Biochemist: A phenylalanine on one of the target's strands meets a tryptophan from our starting minibinder. The target is a stress-response A/B barrel domain-containing protein from sordariomyceta.

Target sequence: MASKIVRITMFKLPLKEDQQKLLGFYKTLSETATKGGKPYILSLAAGPAYEDVRSQGFTLVARSEFKDMEDMKYYDDGCEAHAELKKGAKTLGVEGVMTVYYTPEVVKG

Starting binder: QRLTRREAVEMLRNTANAMLWLAPDDPEVRRVFGRILEALERGVGMSDREAERVRRAAERLAARHLGAGSEQYRAARARLRRSFDRLYFGR

Computed backbone of the complex, before any changes:
Amino acid sequence: MASKIVRITMFKLPLKEDQQKLLGFYKTLSETATKGGKPYILSLAAGPAYEDVRSQGFTLVARSEFKDMEDMKYYDDGCEAHAELKKGAKTLGVEGVMTVYYTPEVVKG
Amino acid sequence: QRLTRREAVEMLRNTANAMLWLAPDDPEVRRVFGRILEALERGVGMSDREAERVRRAAERLAARHLGAGSEQYRAARARLRRSFDRLYFGR
């Protein structure tokens, strides 16, 4: 029954001021995102990346979790809260984004 | 301030992925930036004429979604021009 979807989005956002603004947008998203009037994001965590040469300039990471692929697609296609976050992000100096999503097959804890 | 080929590929990939994340509902964004990513994945496989057309379309889409007068658009346009010049136009 492992249909959950974990989504990782990483941002190349060089200015610390922009990083703090995007984190604020994620906080608002975490508090307002609904589907059919109900919360649907199972978990959300976002934070600045620690400095490391392997990070390739990615400076901020967001992790979200959805019940299934339908909810993950709704996050992109129908969620007004996520659309508001993207609207705000258009005002920031985002130089790159990487997004992956998957169903965990190995879980501990 | 000359880019290496590797830097230009990375710059272009990052710019395309940012646009795809910012405006995924625009089918032109998916088509144009998706074509860019496909070309980069397969090696730089666009003719000069196609590359010129795709670069101009990418700039128009960046202006549409970031705002033609914005700093974000000017930065995106600069990245598109620098990366395409290095990869396709002999820079």
């Amino acid at each position: 029954m492992a249909s959950k979807i974990v989504r990782i989005t990483m941002f190349k956002l060089p200015l610390k001021e922009d990083q703090q603004k995007l984190l604020g947008f994620y906080k608002t998203l975490s508090e307002t995102a609904t589907k059919g009037g109900k919360p649907y994001i199972l978990s959300l965590a976002a934070g600045p990346a620690y400095e490391d040469v392997r990070s390739q300039g990615f400076t901020l990471v967001a992790r979200s979790e959805f019940k299934d692929m339908e909810d993950m697609k709704y996050y992109d296609d129908g969620c007004e809260a996520h659309a508001e976050l993207k609207k705000g992000a258009k005002t920031l100096g985002v130089e790159g984004v990487m997004t992956v999503y998957y169903t965990p097959e190995v879980v501990k804890g | 301030q000359r880019l290496t080929r590797r830097e230009a590929v990375e710059m272009l990939r990052n710019t395309a992925n940012a646009m795809l994340w910012l405006a995924p509902d625009d089918p032109e964004v998916r088509r144009v930036f998706g074509r860019i990513l496909e070309a980069l994945e397969r090696g730089v496989g666009m003719s000069d004429r196609e590359a010129e057309r795709v670069r101009r379309a990418a700039e128009r889409l960046a202006a549409r979604h970031l705002g033609a007068g914005s700093e974000q658009y000017r930065a995106a346009r600069a990245r598109l021009r620098r990366s395409f010049d290095r990869l396709y136009f002999g820079r």

How do they fit together?

Structural biologist: Every structure and binding outcome here is computed, not measured. The binder's first helix lays Trp21 against the target's Phe11 and its neighbors, while Glu10, Asn14, Ala18 and Leu22 reach the target's Lys12, Gly96, Ala89 and Lys90. From later helices, Leu66 meets the target's Lys90 and Gln72 its Thr91. This design is our baseline until a variant improves on it.

Biochemist: Take the binder's Asp48 to Pro. Is predicted binding stronger or weaker?

Structural biologist: Neither; about equal. This position in the third helix has no lasting contact with the target as either residue.

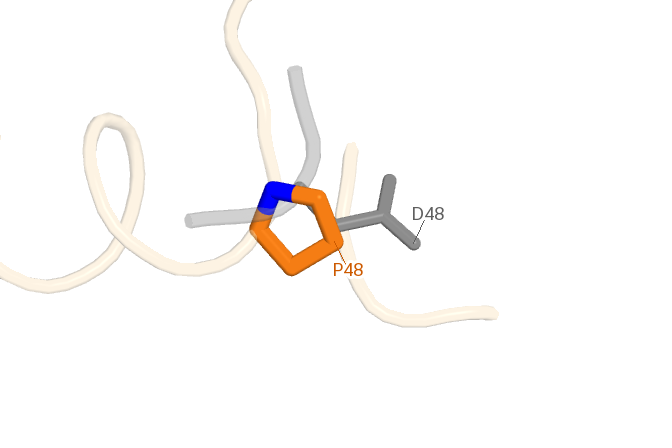
Asp48 to Pro, with no target residue near enough to draw; close-ups show old side chains in gray, new ones in orange and target residues in blue. Dashes in these pictures mark polar contacts in a single prediction; only those that persist from model to model count as bonds in the text.

Biochemist: In what direction, if any, does Gln1 to His move predicted binding?

Structural biologist: It stays put. Neither residue at the binder's tip engages the target. The binder's Pro24 gains contact with the target's Asp76, to no evident benefit.

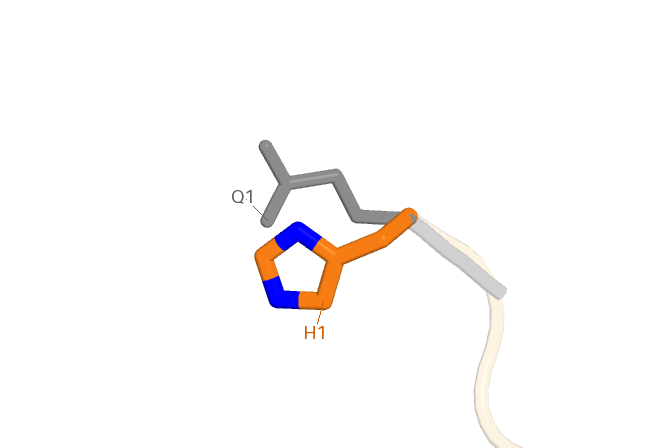
Gln1 to His, with no target residue near enough to draw.

Biochemist: Is the binder expected to bind better with Gln72 to Leu?

Structural biologist: No, worse. Gln72, in the fourth helix, rests on the target's Thr91 and hydrogen-bonds to its backbone. A leucine side chain cannot make that bond, which may explain the loss, but the variant's placement is too uncertain to describe its contacts.

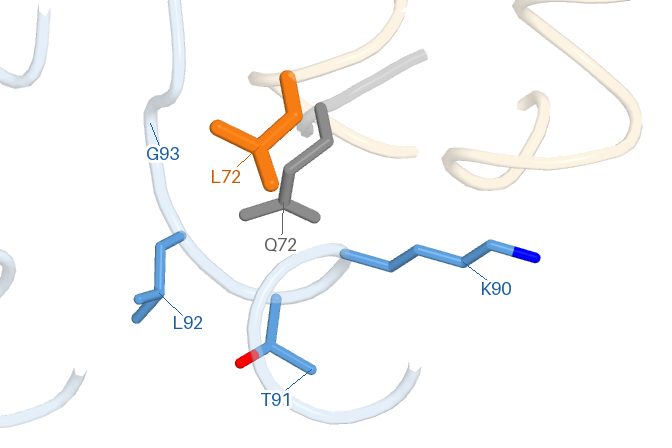
Gln72 to Leu, beside the target's Lys90, Thr91, Leu92 and Gly93.

Biochemist: Stronger or weaker in the prediction with Pro24 to Ser?

Structural biologist: Much stronger, and this becomes the baseline. Both residues only graze the target's Lys86 from the loop after the first helix. Elsewhere, the binder's His65 gains a hydrogen bond to the target's Lys90, and the binder's Asp25 is no longer close to the like-charged Asp77 of the target. Removing the rigid proline may let the loop settle more favorably.

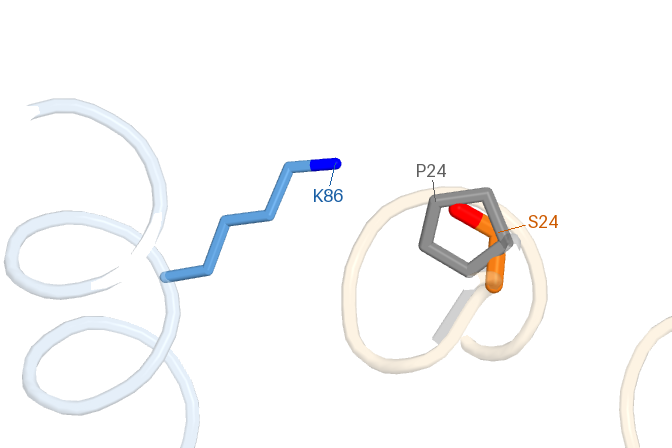
Pro24 to Ser, beside the target's Lys86.

Biochemist: Which way does Ala78 to Arg shift predicted binding?

Structural biologist: Neither way. Even with arginine's reach, this position in the fourth helix finds no regular partner on the target.

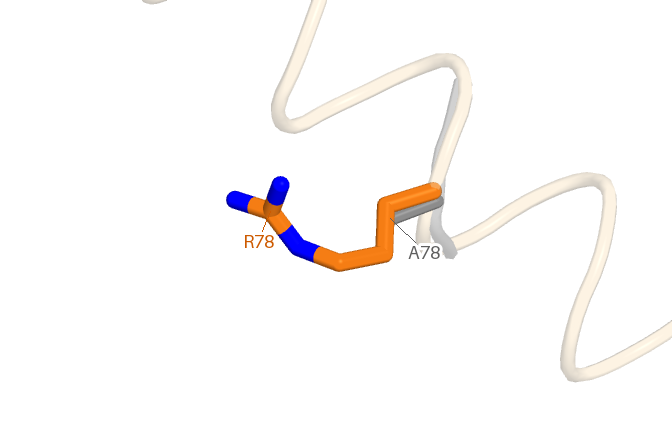
Ala78 to Arg, with no target residue near enough to draw.

Biochemist: Does Asn14 to Asp improve modelled binding?

Structural biologist: Yes, and it joins Ser24 in the baseline. Aspartate keeps asparagine's packing against the target's Lys12 and Gly96 and adds a salt bridge to Lys12. The likely benefit is a complementary charge with almost no change in shape.

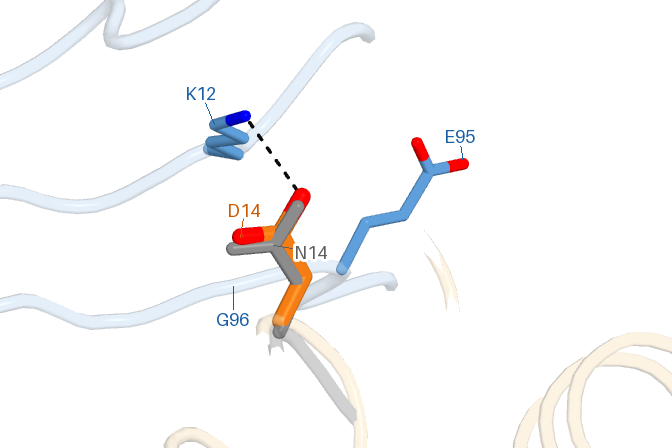
Asn14 to Asp, beside the target's Lys12, Glu95 and Gly96.

Biochemist: For Trp21 to Phe, is expected binding stronger or weaker?

Structural biologist: About equal, so tryptophan stays. Phenylalanine keeps the packing on the target's Thr9, Phe11, Leu85, Lys86 and Val97, and the backbone hydrogen bond to Lys86. It lets go of Ala89, and the binder's Gln72 loses touch with the target's Leu92. A smaller aromatic ring apparently covers enough of this largely nonpolar patch.

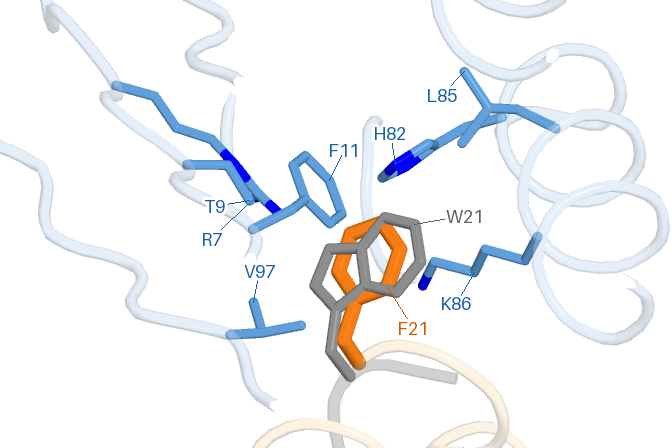
Trp21 to Phe, with the target's Thr9, Phe11, Leu85, Lys86 and Val97.

Biochemist: Where does Leu22 to Val take predicted binding?

Structural biologist: Downward. Leucine lies against both Ala89 and Lys90 on the target's helix, whereas valine reaches only Lys90. The shorter side chain probably leaves a gap over Ala89.

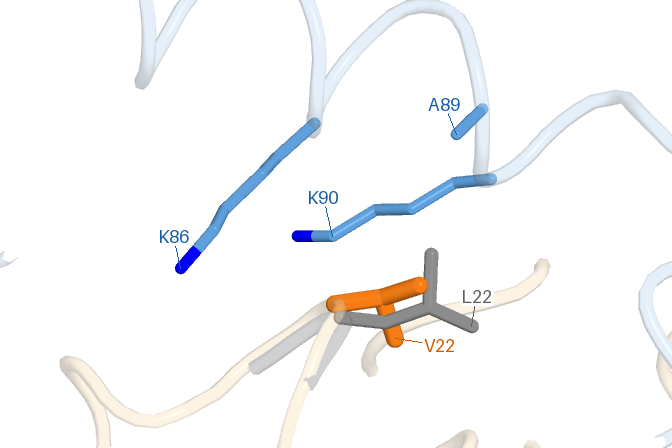
Leu22 to Val, beside the target's Lys86, Ala89 and Lys90.

Biochemist: Should we expect better binding with Glu10 to Ala?

Structural biologist: No, about the same. Glutamate's salt bridge to the target's Lys12 disappears, and alanine puts nothing in its place. The bridge seems dispensable, perhaps because the binder's Asp14 already pairs with that lysine.

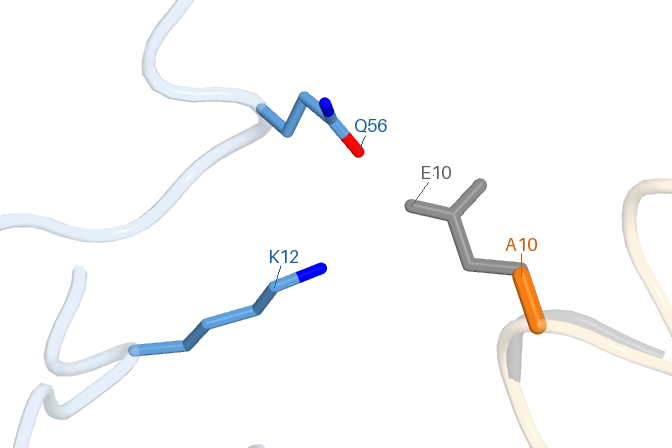
Glu10 to Ala, near the target's Lys12 and Gln56.

Biochemist: Does Asp14 to Gln come out stronger or weaker?

Structural biologist: Predicted binding is much weaker. Glutamine still lies against the target's Lys12 and Gly96, but trades the salt bridge for a hydrogen bond to the backbone of Val97. That looks like a poor exchange, and the extra length may also fit badly.

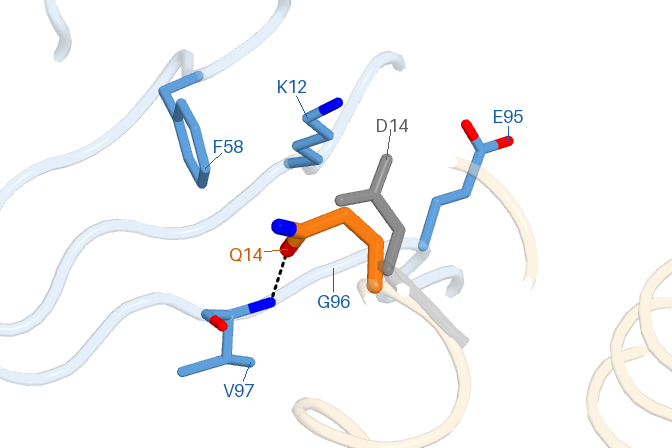
Asp14 to Gln, with the target's Lys12, Gly96 and Val97.

Biochemist: In what direction does Trp21 to Glu move computed binding?

Structural biologist: Downward. Glutamate forms a salt bridge with the target's Arg7 and a hydrogen bond to Thr99, and still touches Thr9 and Val97. But it gives up Phe11, Leu85, Lys86 and Ala89, and the binder's Arg79 loses the target's Glu95. New polar bonds apparently cannot replace the surface that a ring covers.

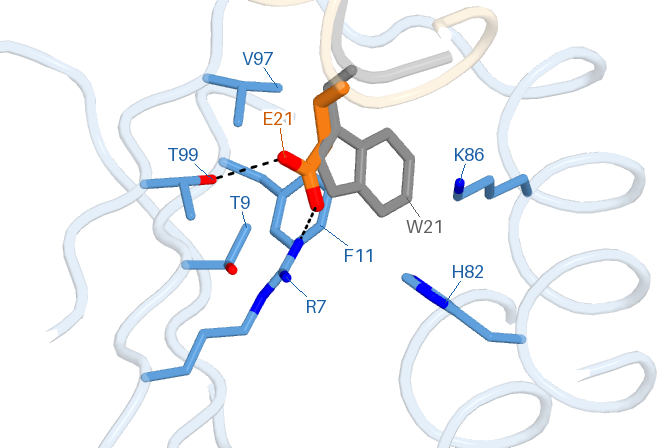
Trp21 to Glu, with the target's Arg7, Thr9, Phe11, Val97 and Thr99.

Biochemist: Is binding predicted to be better with Glu10 to Arg?

Structural biologist: No, about the same. The salt bridge goes, and arginine only brushes the target's Lys12. Since even charge reversal is tolerated, this position probably contributes little.

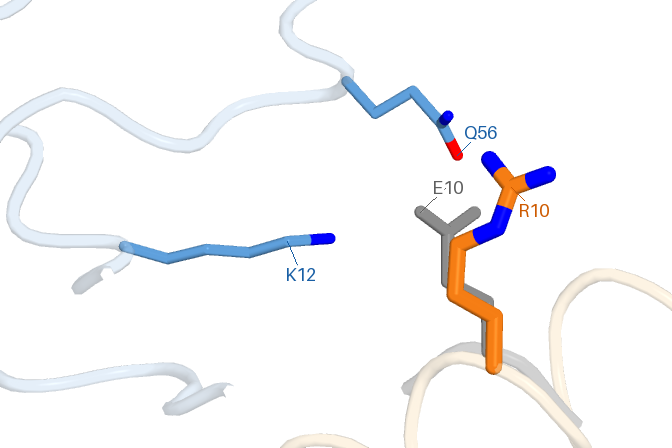
Glu10 to Arg, near the target's Lys12 and Gln56.

Biochemist: And Asp14 to Leu: stronger or weaker?

Structural biologist: Far weaker, by prediction. Leucine keeps contact with the target's Lys12 and Gly96 but has no charge for the salt bridge, and the binder's Trp21 comes away from the target's Thr9. Nonpolar packing alone seems insufficient here.

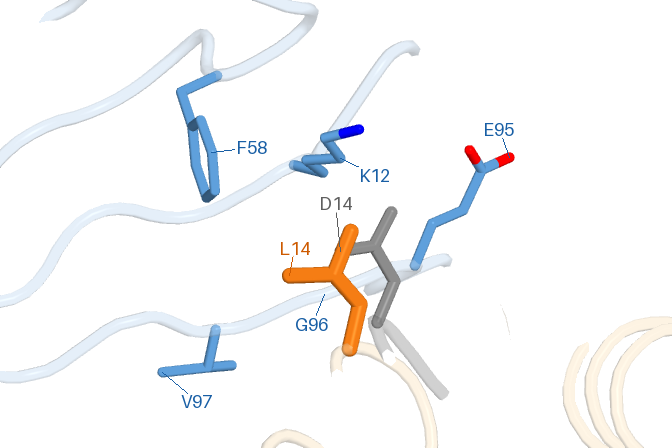
Asp14 to Leu, with the target's Lys12, Glu95, Gly96 and Val97.

Biochemist: Which way does expected binding go with Arg79 to Leu?

Structural biologist: Sharply downward. Arginine reaches from the fourth helix to lie against the target's Glu95, while leucine holds no contact. A long, positive side chain plausibly suits that acidic neighbor, although the modelled contact is packing rather than a salt bridge.

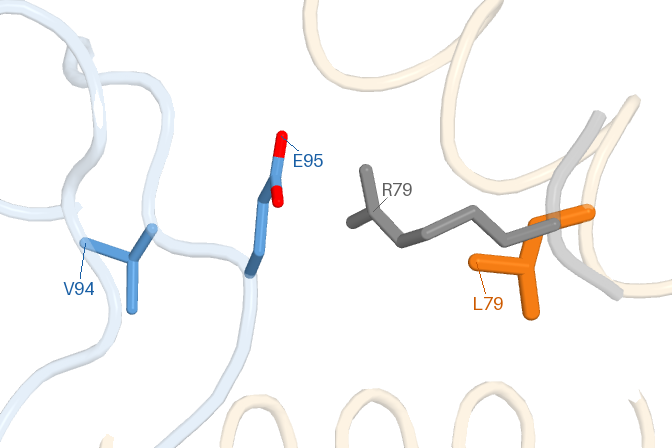
Arg79 to Leu, beside the target's Val94 and Glu95.

Biochemist: Does Leu22 to Asp give better predicted binding?

Structural biologist: No, much worse. Aspartate keeps touching the target's Lys90 and forms a salt bridge with it, and the binder's His65 gains a backbone hydrogen bond to the same lysine. Yet Ala89 is lost, as with valine. I infer that nonpolar coverage matters more here than pairing charges.

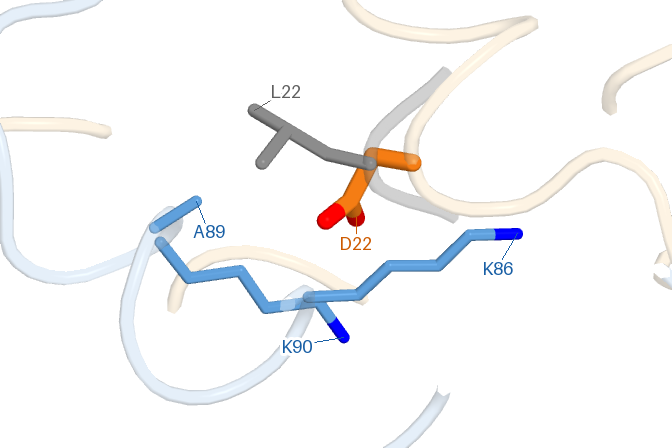
Leu22 to Asp, beside the target's Lys86, Ala89 and Lys90.

Biochemist: With Asp14 to His, is modelled binding stronger or weaker?

Structural biologist: Much weaker. Histidine adds the target's Phe58 to the packing on Lys12 and Gly96, but the salt bridges to Lys12 from both this position and the binder's Glu10 vanish. Neutral asparagine costs less than glutamine, leucine or histidine, so compact shape probably matters alongside charge.

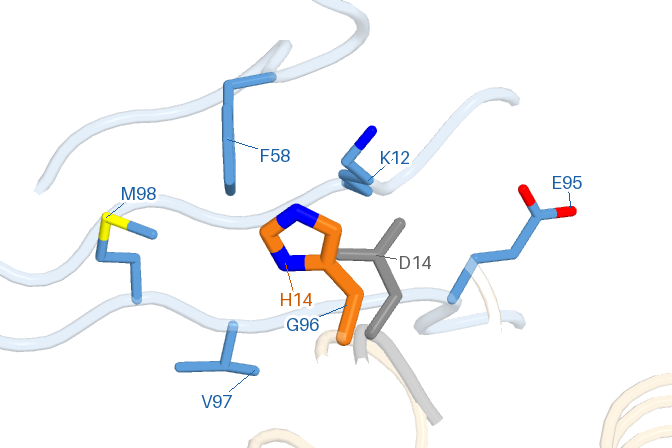
Asp14 to His, with the target's Lys12, Phe58 and Gly96.

Biochemist: Does Ala23 to Met move predicted binding in either direction?

Structural biologist: It stays put. Like alanine, methionine only skims the target's Lys90 from this loop position. The binder's Gln72 loses contact with the target's Leu92, at no evident cost.

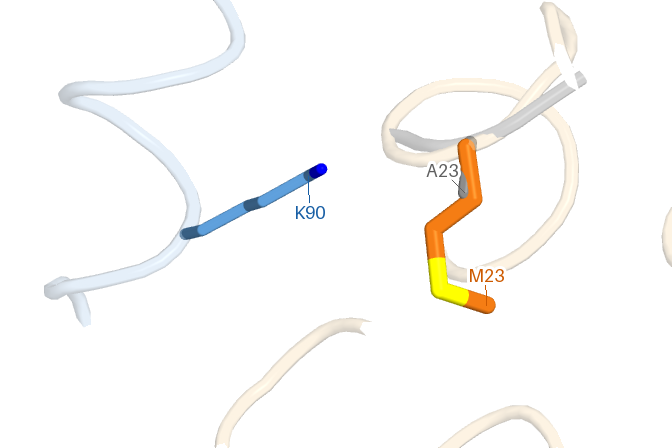
Ala23 to Met, beside the target's Lys90.

Biochemist: Is the binder expected to bind better with Ala23 to Gly?

Structural biologist: No, about the same. The faint contact with the target's Lys90 goes, and the binder's Ser24 gains a hydrogen bond to the target's Lys86. Side-chain size seems to matter little at position 23.

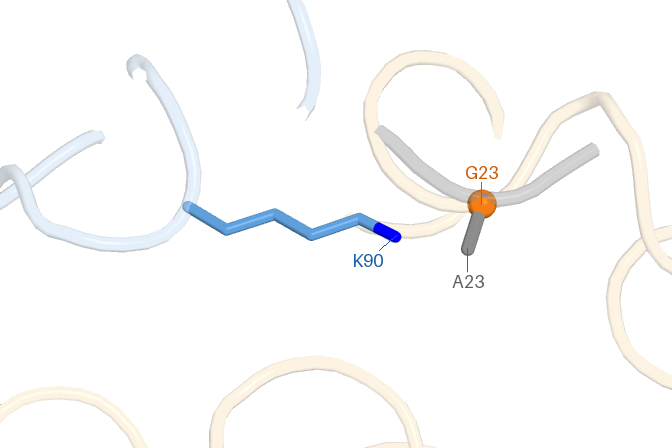
Ala23 to Gly, beside the target's Lys90.

Biochemist: Stronger or weaker predicted binding with Asn17 to Pro?

Structural biologist: Far weaker. Both residues hardly reach the target's Val97, and Ser24 again bonds to the target's Lys86. However, the binder's Glu10 loses its salt bridge to Lys12, Asp14 leaves Gly96, and Arg79 leaves Glu95. Proline lacks the backbone hydrogen that helical bonding needs, so it probably distorts the first helix and disturbs the wider interface.

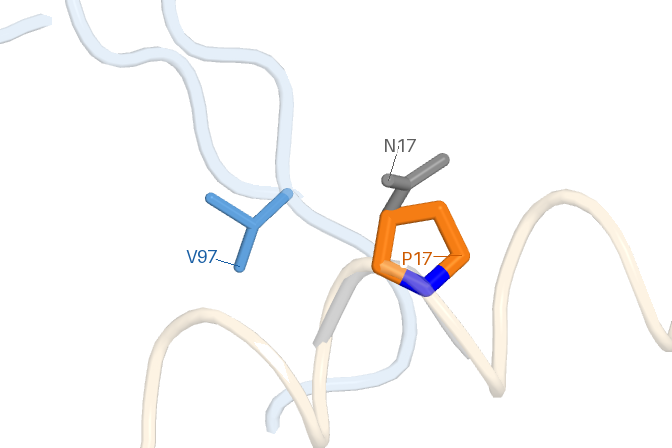
Asn17 to Pro, beside the target's Val97.

Biochemist: Which design comes out best overall?

Structural biologist: The one carrying two substitutions, Pro24 to Ser and Asn14 to Asp. It is predicted to bind far better than the start, and its interface is modelled with confidence.

Final binder: QRLTRREAVEMLRDTANAMLWLASDDPEVRRVFGRILEALERGVGMSDREAERVRRAAERLAARHLGAGSEQYRAARARLRRSFDRLYFGR

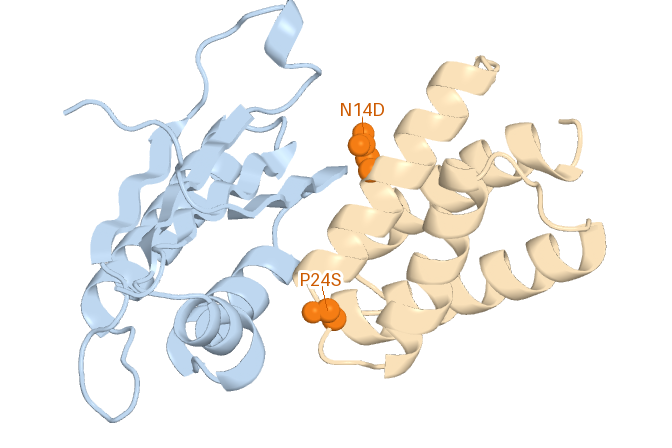
The whole final complex, with the target in pale blue, the binder in pale orange and the side chains that differ from the start as orange spheres.

Biochemist: So what does this target want from a binder?

Structural biologist: The predictions favor an unbroken first helix with a compact, acidic Asp14 against the target's Lys12, an aromatic tryptophan or phenylalanine at 21 over the patch around Phe11, and a nonpolar Leu22 long enough to cover Ala89 as well as Lys90. From the fourth helix, they favor Arg79 against the target's Glu95 and, with a less certain explanation, Gln72 bonding to the backbone of Thr91. The binder's Ala18 and Leu66 also make contact, but no variant tests them. Serine is preferred to proline at binder position 24, while positions 1, 10, 23, 48 and 78 tolerate the substitutions tried.

The predictions disfavor proline at 17, larger neutral residues at 14, a shorter side chain at 22, and leucine at 72 or 79. They also caution against giving up nonpolar packing at 21 or 22 for an acidic residue, even when it gains a salt bridge.